# Substitutions in an antibody Fv directed at a Serratia immunity protein

The target is a contact-dependent growth inhibition system immunity protein from Serratia, or possibly one domain of it: MMQEYPLLDNLMGGYFNQDADLISGSTELEGMIDYYLQGASENLLWGLLEEMNNFQIAHAADLDVAFAERYPSESDVSPVKEFLDIFRQRIKAKLA

The starting binder is an antibody Fv: VH: EVQLQESGPSLVKPSQTLSLTCSVTGDSITNGYWSWIRKFPGNKLEYMGYISGDGSTYYHPSLKSRISITRDTSKNQHYLQLSSVTTEDTATYYCANVHKGYWGEGTLVTVSA VL: DIVLTQSPATLSVTPGDSVSLSCRASQSVEDDLHWYQQKSHESPRLLIKYASELESGIPSRFSGSGSGTDFTLSINSVETEDFGMYFCQQSFYPPYTFGGGTKLEIK

Predicted structure:
């Protein structure tokens, strides 16, 4: 059964793509994240946390490879674990 | 102040459907994840499932064939239905939002002939 | 399912003692580990979220530490109102799970 990650797909396709610096107005990871968070609802953010955790668990042995295979045309965010850690931290801070 | 209140029958016969209501005040059930959790005799807690603010549901795999969580946003209530109960379903049932630390008072449901 | 194992099952202490309660996860839950207190005839009360963040309104004698698989709840100078059950809970991967609890009781 294929795993679905609609929120993570939208994040990567819509915000962390070839134009990420133009979209966010930032060349820094944290600025790109903060831009995304400005428009995100509480429900979306809880769902995104769950998808990030699910993806990480499903691909624990090959996380960077699996992420690159799913998002081959999007921003290179490797190491993916560090990207997810920073993103989750900022999501949790906003939800607090 | 956010308050969650469980209501429903305290005694259910085996093979029947257990039905509980969670009434929420002070926050909207359209935001966040609204859960049912039960505590068995012996202090074991089991996360049964949730309904999210957008209406999506998650159910514990062991309960998936028997559980339904629904809601009525106009009443700001969500509901648990657990079908085909046995004495092993005797527990104190809580509604909760574990992400925000909100818990109802809990209601003991006894399944007995 | 991610299993959370709490130890000890029971901890008998005198008010004023300092104690530590352990929670071990069967696999990494990162920092998505939370601590609850449940006193007799009350609902669970959130004490610590995300392993170490003290919840608003909770006394500073409570603290949490750990990440990954090994977590500790510490109570510095136990007070009489602290007796009761303590549970850890993970929110990293569904189904979310609870530990079996530690009963903190008066010696």
């Amino acid at each position: 059964m294929m795993q679905e990650y609609p929120l993570l797909d939208n994040l990567m396709g819509g915000y962390f793509n070839q134009d990420a610096d133009l979209i966010s107005g930032s060349t820094e990871l944290e600025g790109m994240i903060d831009y995304y968070l400005q428009g995100a609802s509480e429900n979306l953010l809880w769902g995104l946390l769950e998808e990030m955790n699910n993806f990480q668990i499903a691909h624990a042995a090959d996380l960077d490879v699996a992420f690159a295979e799913r998002y081959p045309s999007e921003s290179d965010v490797s190491p993916v674990k560090e990207f997810l850690d920073i993103f989750r931290q900022r999501i949790k801070a906003k939800l607090a | 102040e956010v308050q969650l209140q469980e209501s429903g029958p305290s005694l259910v016969k085996p093979s029947q459907t257990l039905s509980l209501t969670c009434s929420v005040t002070g926050d909207s059930i359209t935001n966040g994840y609204w859960s049912w959790i039960r505590k068995f005799p012996g202090n074991k807690l089991e996360y049964m499932g949730y309904i999210s603010g957008d209406g999506s549901t998650y159910y514990h795999p062991s309960l998936k064939s028997r559980i339904s969580i629904t809601r009525d946003t106009s009443k700001n209530q969500h509901y648990l239905q657990l079908s085909s109960v046995t004495t092993e379903d005797t527990a104190t049932y809580y509604c909760a939002n574990v992400h925000k630390g909100y818990w109802g008072e809990g209601t003991l449901v006894t399944v007995s002939a | 399912d991610i299993v959370l194992t709490q130890s000890p099952a029971t901890l008998s202490v005198t008010p004023g003692d300092s104690v530590s309660l352990s929670c071990r996860a069967s696999q990494s839950v990162e920092d998505d580990l939370h601590w609850y207190q449940q006193k007799s005839h009350e609902s669970p009360r959130l004490l610590i979220k995300y392993a170490s963040e003290l919840e608003s309104g909770i006394p500073s004698r409570f603290s949490g530490s750990g990440s990954g698989t090994d977590f500790t709840l510490s109570i510095n100078s136990v007070e009489t109102e602290d007796f009761g059950m303590y549970f850890c809970q993970q929110s990293f991967y569904p189904p979310y799970t609870f530990g079996g609890g530690t009963k903190l009781e008066i010696k």

Residues are numbered sequentially along each chain, without an antibody numbering scheme. Structures and outcomes are all computed, with each effect judged by a predicted interface score and nothing measured in a laboratory.

The site is helical. In the starting model, the heavy-chain T30 and G32 backbones hydrogen-bond to target N43, and heavy-chain K100 forms a salt bridge with target E42. Heavy-chain Y33 and H99 rest against target W46, while heavy-chain Y50 hydrogen-bonds to target E50. Light-chain F92, Y93 and P94 cover target E50, N53, N54 and I57. Light-chain E30 reaches target Q56 and K81, and light-chain D31, D32 and Y50 gather around target K92.

Each round is compared with the baseline, the best design up to that point.

Round 1. Light-chain K49V ranks lower than the starting design, which remains the baseline. Neither lysine nor valine makes a lasting target contact from this framework position, so the contacts do not explain the loss.

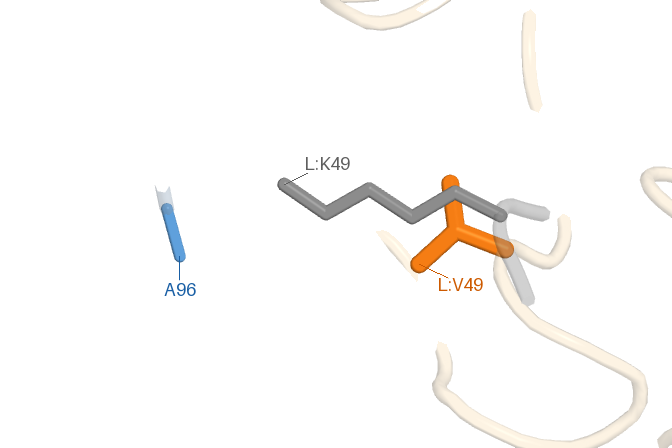
Light-chain K49V is shown with the old side chain in gray, the new one in orange and target A96 in blue. Here and below, any dashes link polar atoms that lie close in one sampled model; the text counts only contacts that most of the models share.

Round 2. Heavy-chain Y33F/Y50N is inferior by the score and is dropped. In CDR-H1, phenylalanine still lies against target W46, but in CDR-H2 the shorter asparagine loses the tyrosine's hydrogen bond to target E50. That missing bond is a plausible cause, although the substitutions are not tested separately.

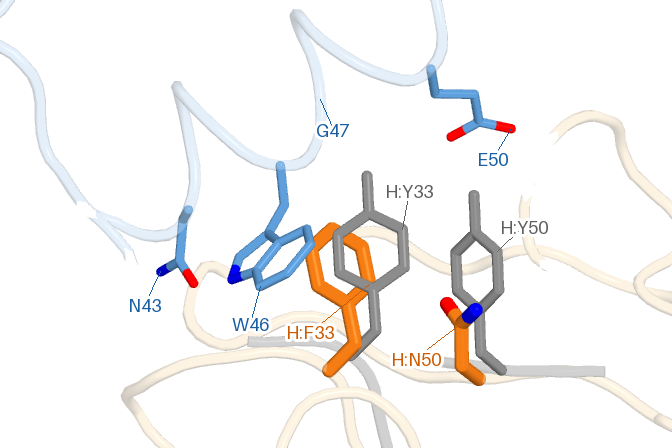
Heavy-chain Y33F/Y50N is shown with target N43, W46, G47 and E50.

Round 3. With light-chain D32Y, the design ranks far lower, and the baseline stands. The CDR-L1 aspartate forms a salt bridge with target K92, whereas the tyrosine variant cannot be placed reliably on the target. The substitution removes a charge and adds a bulky phenol ring, but there are no dependable new contacts to interpret.

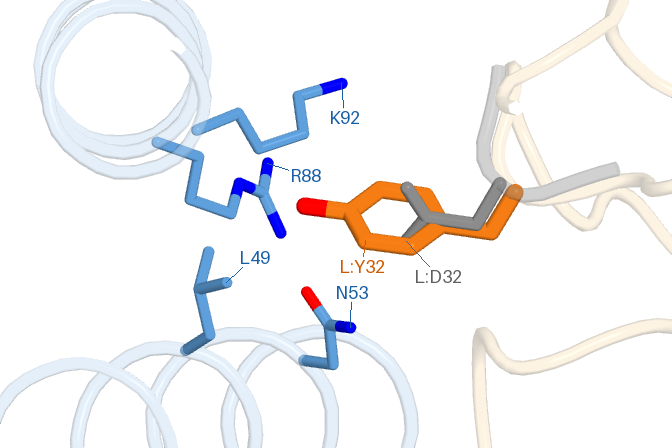
Light-chain D32Y is shown with target L49, N53, R88 and K92.

Round 4. Light-chain Y50D is inferior to the baseline by the score. The CDR-L2 tyrosine lies against target K92, and aspartate replaces that packing with a salt bridge. Lysine offers a hydrocarbon stem as well as a charge, and covering it with a ring may be worth more here than an ion pair that competes with water.

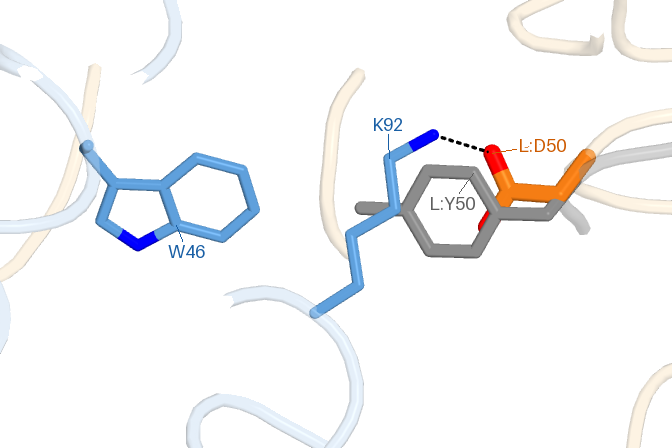
Light-chain Y50D appears with target W46 and K92.

Round 5. Light-chain D32F ranks higher and becomes the baseline. The salt bridge to target K92 gives way to packing against target L49, N53 and R88. The phenyl ring probably benefits from covering the leucine and the nonpolar parts of its neighbors. Tyrosine, which ranks far lower in round 3, differs only by a hydroxyl, suggesting that there is no room or suitable partner for a polar group at the ring's tip.

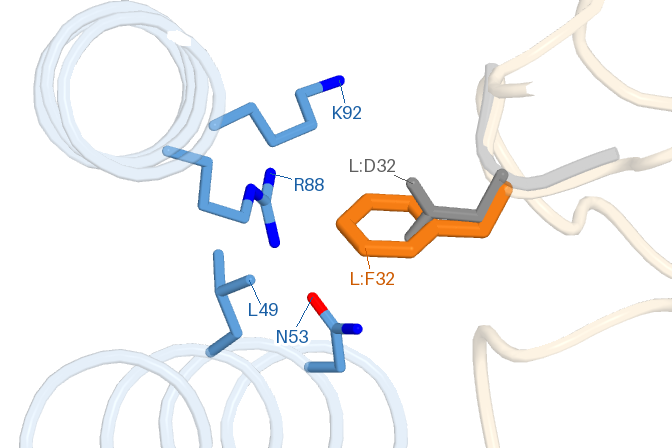
Light-chain D32F is shown with target L49, N53, R88 and K92.

Round 6. Heavy-chain N31P ranks lower and is not kept. The CDR-H1 asparagine only grazes target E42 and N43, and proline retains just a marginal contact with N43. The adjacent heavy-chain T30 also loses its backbone hydrogen bond to target N43. Proline restricts backbone geometry, so it may move the loop out of the shape that bond requires.

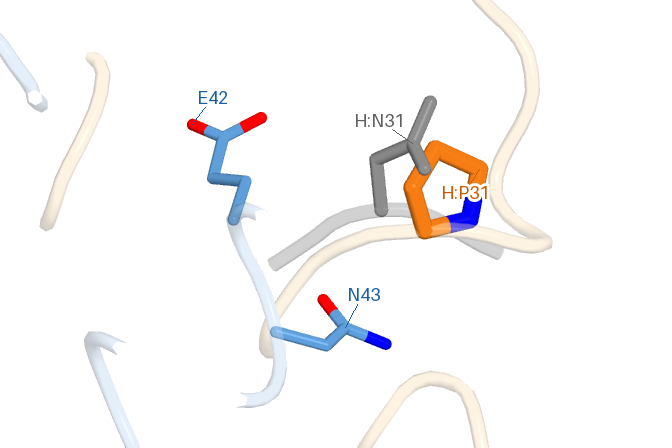
Heavy-chain N31P is drawn with target E42 and N43.

Round 7. By the score, light-chain Y93W is far inferior, and the baseline is unchanged. Both rings lie against target N54 and I57 from CDR-L3, but the hydrogen bond that light-chain Y96 makes to target E50 in the baseline disappears. The larger indole may be accommodated at the expense of the rest of the loop.

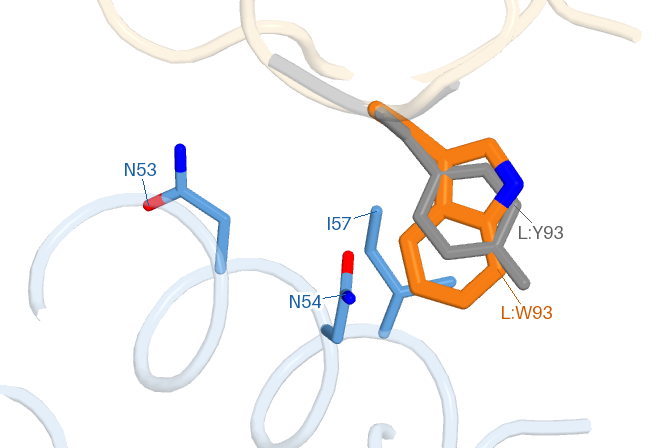
Light-chain Y93W appears with target N53, N54 and I57.

Round 8. Heavy-chain G32P combined with light-chain E30Y ranks far lower and is discarded. In the baseline, the glycine backbone hydrogen-bonds to target N43. The glutamate hydrogen-bonds to target Q56 and pairs with target K81, though it also sits near the like charge of target D85. The variant has no trustworthy modelled position. Proline could distort CDR-H1, and tyrosine cannot keep the CDR-L1 salt bridge, so either or both may be responsible.

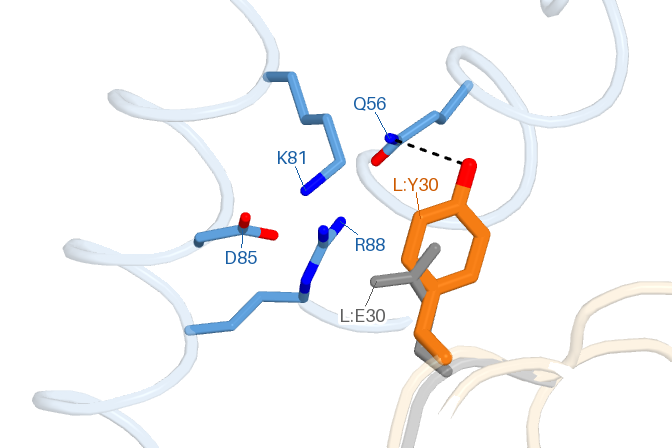
Light-chain E30Y is shown with target Q56, K81, D85 and R88.

Round 9. Light-chain F92Y ranks about level with the baseline, so phenylalanine stays. Either CDR-L3 residue makes a backbone hydrogen bond to target N53 and rests against target N53 and I57. The added hydroxyl appears to be tolerated here, in contrast to light-chain position 32.

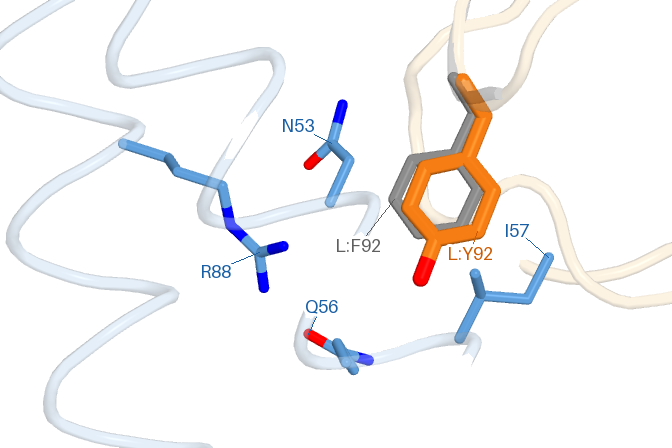
Light-chain F92Y is drawn with target N53, Q56, I57 and R88.

Round 10. Light-chain Y93G is superior by the score and is carried forward. The tyrosine's packing against target N54 and I57 dwindles to a faint touch, so direct contacts do not account for the gain. Together with the tryptophan result, this suggests that bulk here hinders CDR-L3, or that glycine's flexibility lets the loop settle more favorably.

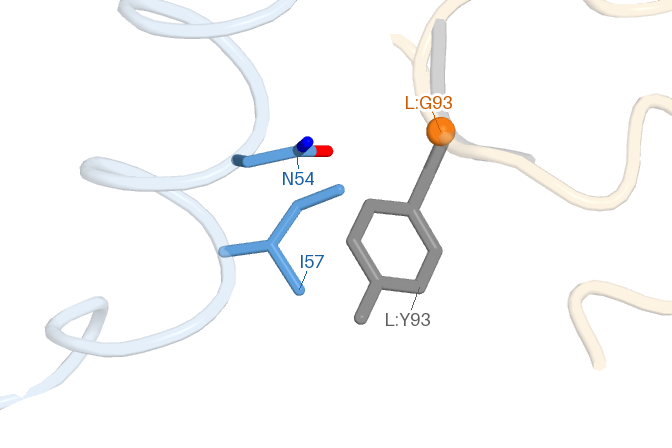
Light-chain Y93G appears with target N54 and I57.

Round 11. Heavy-chain Y33I/H99P is comparable to the baseline by the score and is not adopted. Isoleucine in CDR-H1 and proline in CDR-H3 both lie against target W46, as the original residues do. Elsewhere, light-chain F92 gains packing with target Q56 and loses its backbone hydrogen bond to target N53. The target tryptophan seems to accept aliphatic partners as well as aromatic ones, at least in this combination.

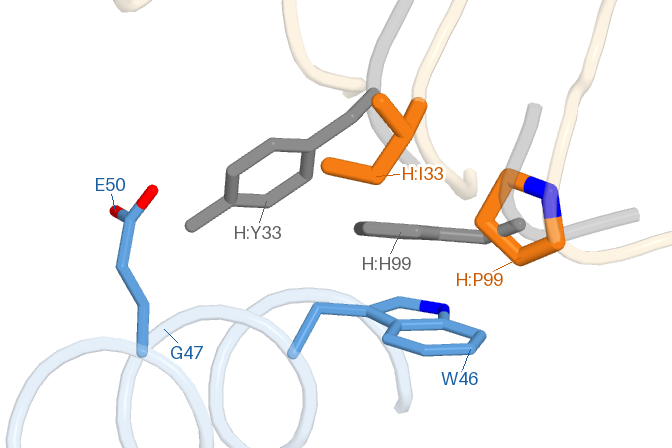
Heavy-chain Y33I/H99P is shown with target W46, G47 and E50.

Round 12. Light-chain F92Y, now made beside light-chain G93, again leaves the ranking about the same. Packing against target N53 and I57 persists, while a hydrogen bond to target Q56 replaces the backbone bond to N53. Light-chain P94 also comes to rest against target N54. These changes may roughly offset one another, and the baseline keeps phenylalanine.

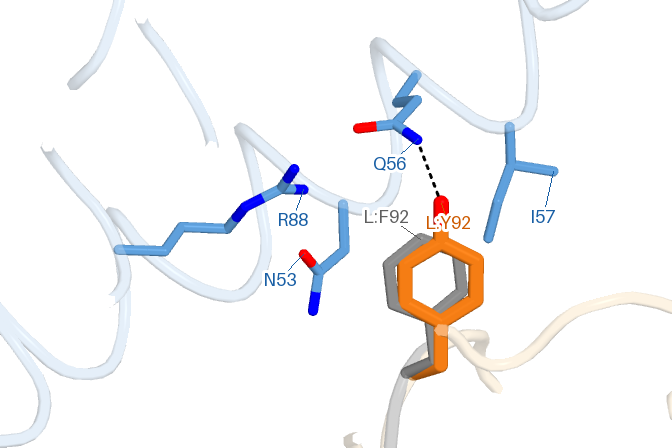
Light-chain F92Y appears with target N53, Q56, I57 and R88.

Round 13. The light-chain Y50H variant ranks lower and is set aside. Histidine still lies against target K92, so no lost contact explains the result. Since aspartate is also inferior here, the larger, less polar tyrosine ring may simply cover the lysine better than either replacement.

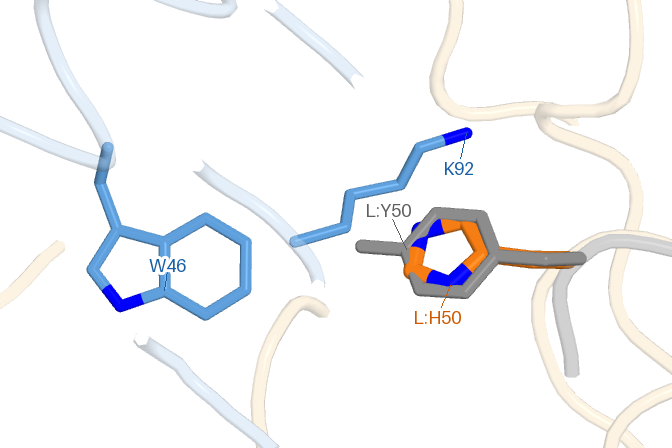
Light-chain Y50H is drawn with target W46 and K92.

Round 14. Light-chain F92D/Y96T is far inferior by the score and is dropped. In the baseline, the phenylalanine engages target N53 and I57, and the tyrosine hydrogen-bonds to target E50. The variant's placement is too uncertain to assign contacts. Aspartate is a poor chemical match for isoleucine, and threonine is probably too short to reach the glutamate, but their effects cannot be separated.

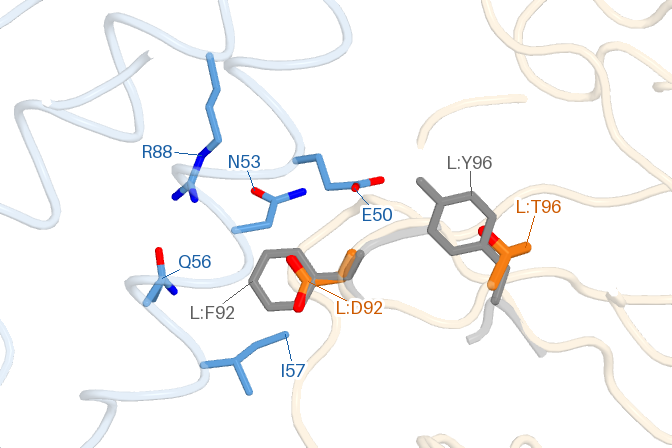
Light-chain F92D/Y96T is overlaid on the earlier design's pose, with target E50, N53, Q56, I57 and R88.

Round 15. Heavy-chain N31Q together with light-chain F92L ranks far lower, and neither is kept. Glutamine, like asparagine, only brushes target E42 and N43. Leucine preserves the backbone hydrogen bond to target N53 and the packing against N53 and I57. Target R88, however, loses its packing with light-chain F32 and gains a salt bridge to light-chain E30. Removing the ring at light-chain position 92 may unsettle this region, but the modest contact changes do not clearly explain so large a drop, and the glutamine may contribute.

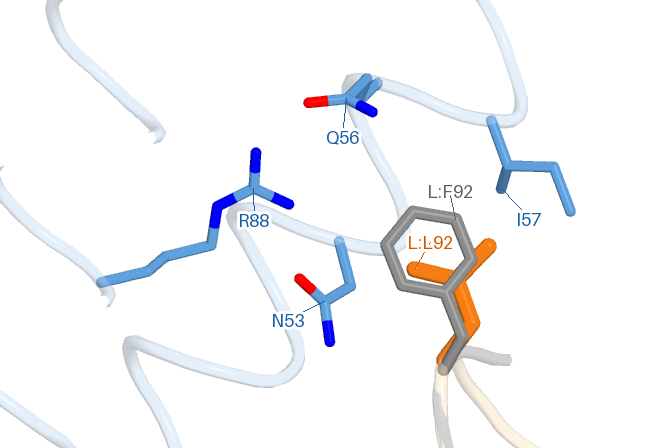
Light-chain F92L is shown with target N53, Q56, I57 and R88.

Round 16. Heavy-chain N31L together with light-chain S91T ranks higher, and both enter the baseline. Leucine rests against target E42, which asparagine only skims, while the CDR-L3 threonine has the same marginal contact with target N53 as serine. In addition, heavy-chain Y33 gains packing and a hydrogen bond with target E50, and heavy-chain K100 settles against target W46. Leucine may cover the glutamate's hydrocarbon stem and help seat the heavy-chain loops, but neither substitution can be credited alone.

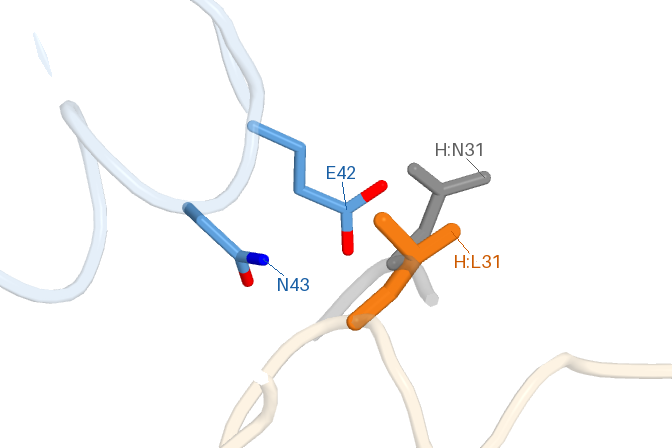
Heavy-chain N31L is drawn with target E42 and N43.

Round 17. Light-chain D31L/F32W is far inferior by the score, leaving the baseline in place. The aspartate hydrogen-bonds to target Q89 and forms a salt bridge with target K92, while the phenylalanine fits against target L49, N53 and R88. No reliable arrangement is predicted for the variant. Leucine cannot make those polar side-chain interactions, and tryptophan may be too large for a position that also disfavors tyrosine. Either could underlie the loss.

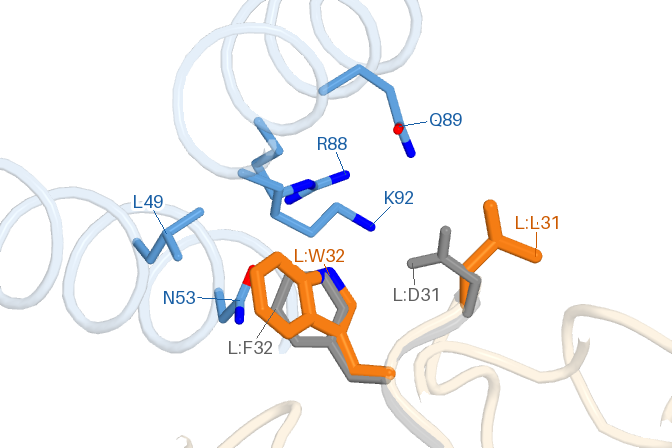
Light-chain D31L/F32W is overlaid on the earlier design's pose, with target L49, N53, R88, Q89 and K92.

Round 18. Light-chain Y96N ranks lower and is not retained. The hydrogen bond to target E50 is lost, and asparagine finds no lasting contact of its own. Heavy-chain K100 also loses its packing with target W46. Asparagine can donate a hydrogen bond, so the likely shortcoming is its reach.

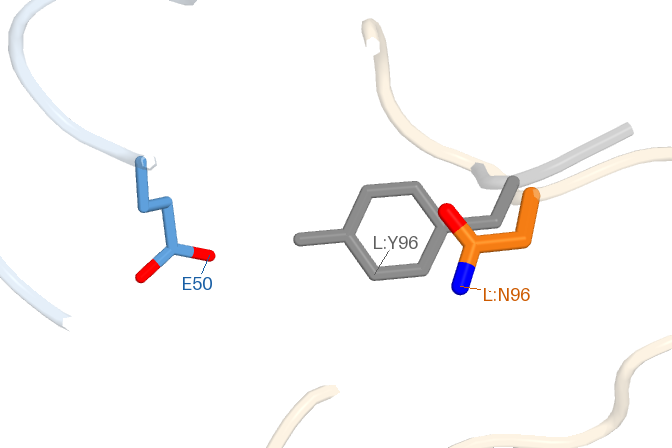
Light-chain Y96N appears with target E50.

The best design overall is the baseline from round 16, which carries heavy-chain N31L and light-chain D32F/S91T/Y93G. It ranks far higher than the starting Fv, and its interface is predicted with confidence.

Its sequence is: VH: EVQLQESGPSLVKPSQTLSLTCSVTGDSITLGYWSWIRKFPGNKLEYMGYISGDGSTYYHPSLKSRISITRDTSKNQHYLQLSSVTTEDTATYYCANVHKGYWGEGTLVTVSA VL: DIVLTQSPATLSVTPGDSVSLSCRASQSVEDFLHWYQQKSHESPRLLIKYASELESGIPSRFSGSGSGTDFTLSINSVETEDFGMYFCQQTFGPPYTFGGGTKLEIK

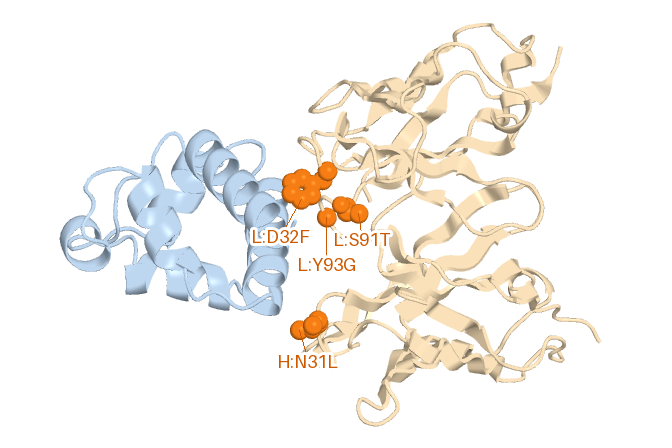
The whole final complex is shown with the target in pale blue, the binder in pale orange and the side chains that differ from the start as orange spheres.

On the light-chain side, the predictions favor aromatic rings of particular sizes. Light-chain position 32 prefers phenylalanine against target L49, N53 and R88, and light-chain position 50 prefers tyrosine against target K92. In both places, that ring outranks an aspartate that makes a salt bridge. Light-chain position 92 accepts phenylalanine or tyrosine against target N53 and I57, while the neighboring position 93 does best with glycine among the residues tried. Acidic light-chain E30 and D31 remain paired with target K81 and K92, respectively, although neither is tested alone.

Around target E50, the predictions favor long hydrogen-bond donors: light-chain Y96, which has the clearest support, and heavy-chain Y50 and Y33. Target W46 is covered by heavy-chain Y33, H99 and K100, though isoleucine and proline together serve about as well at the first two positions. At target E42 and N43, the favored arrangement keeps the heavy-chain K100 salt bridge and the backbone hydrogen bonds of heavy-chain T30 and G32. Heavy-chain L31 adds nonpolar contact there, with support only in combination with light-chain T91.

The predictions argue against proline at heavy-chain position 31, valine at light-chain position 49, tyrosine at light-chain position 32 and tryptophan at light-chain position 93. They also disfavor smaller polar replacements for light-chain Y50 and Y96. Evidence from paired substitutions, which is less certain, counts against proline at heavy-chain position 32, asparagine at heavy-chain position 50, tryptophan at light-chain position 32 and loss of the ring at light-chain position 92.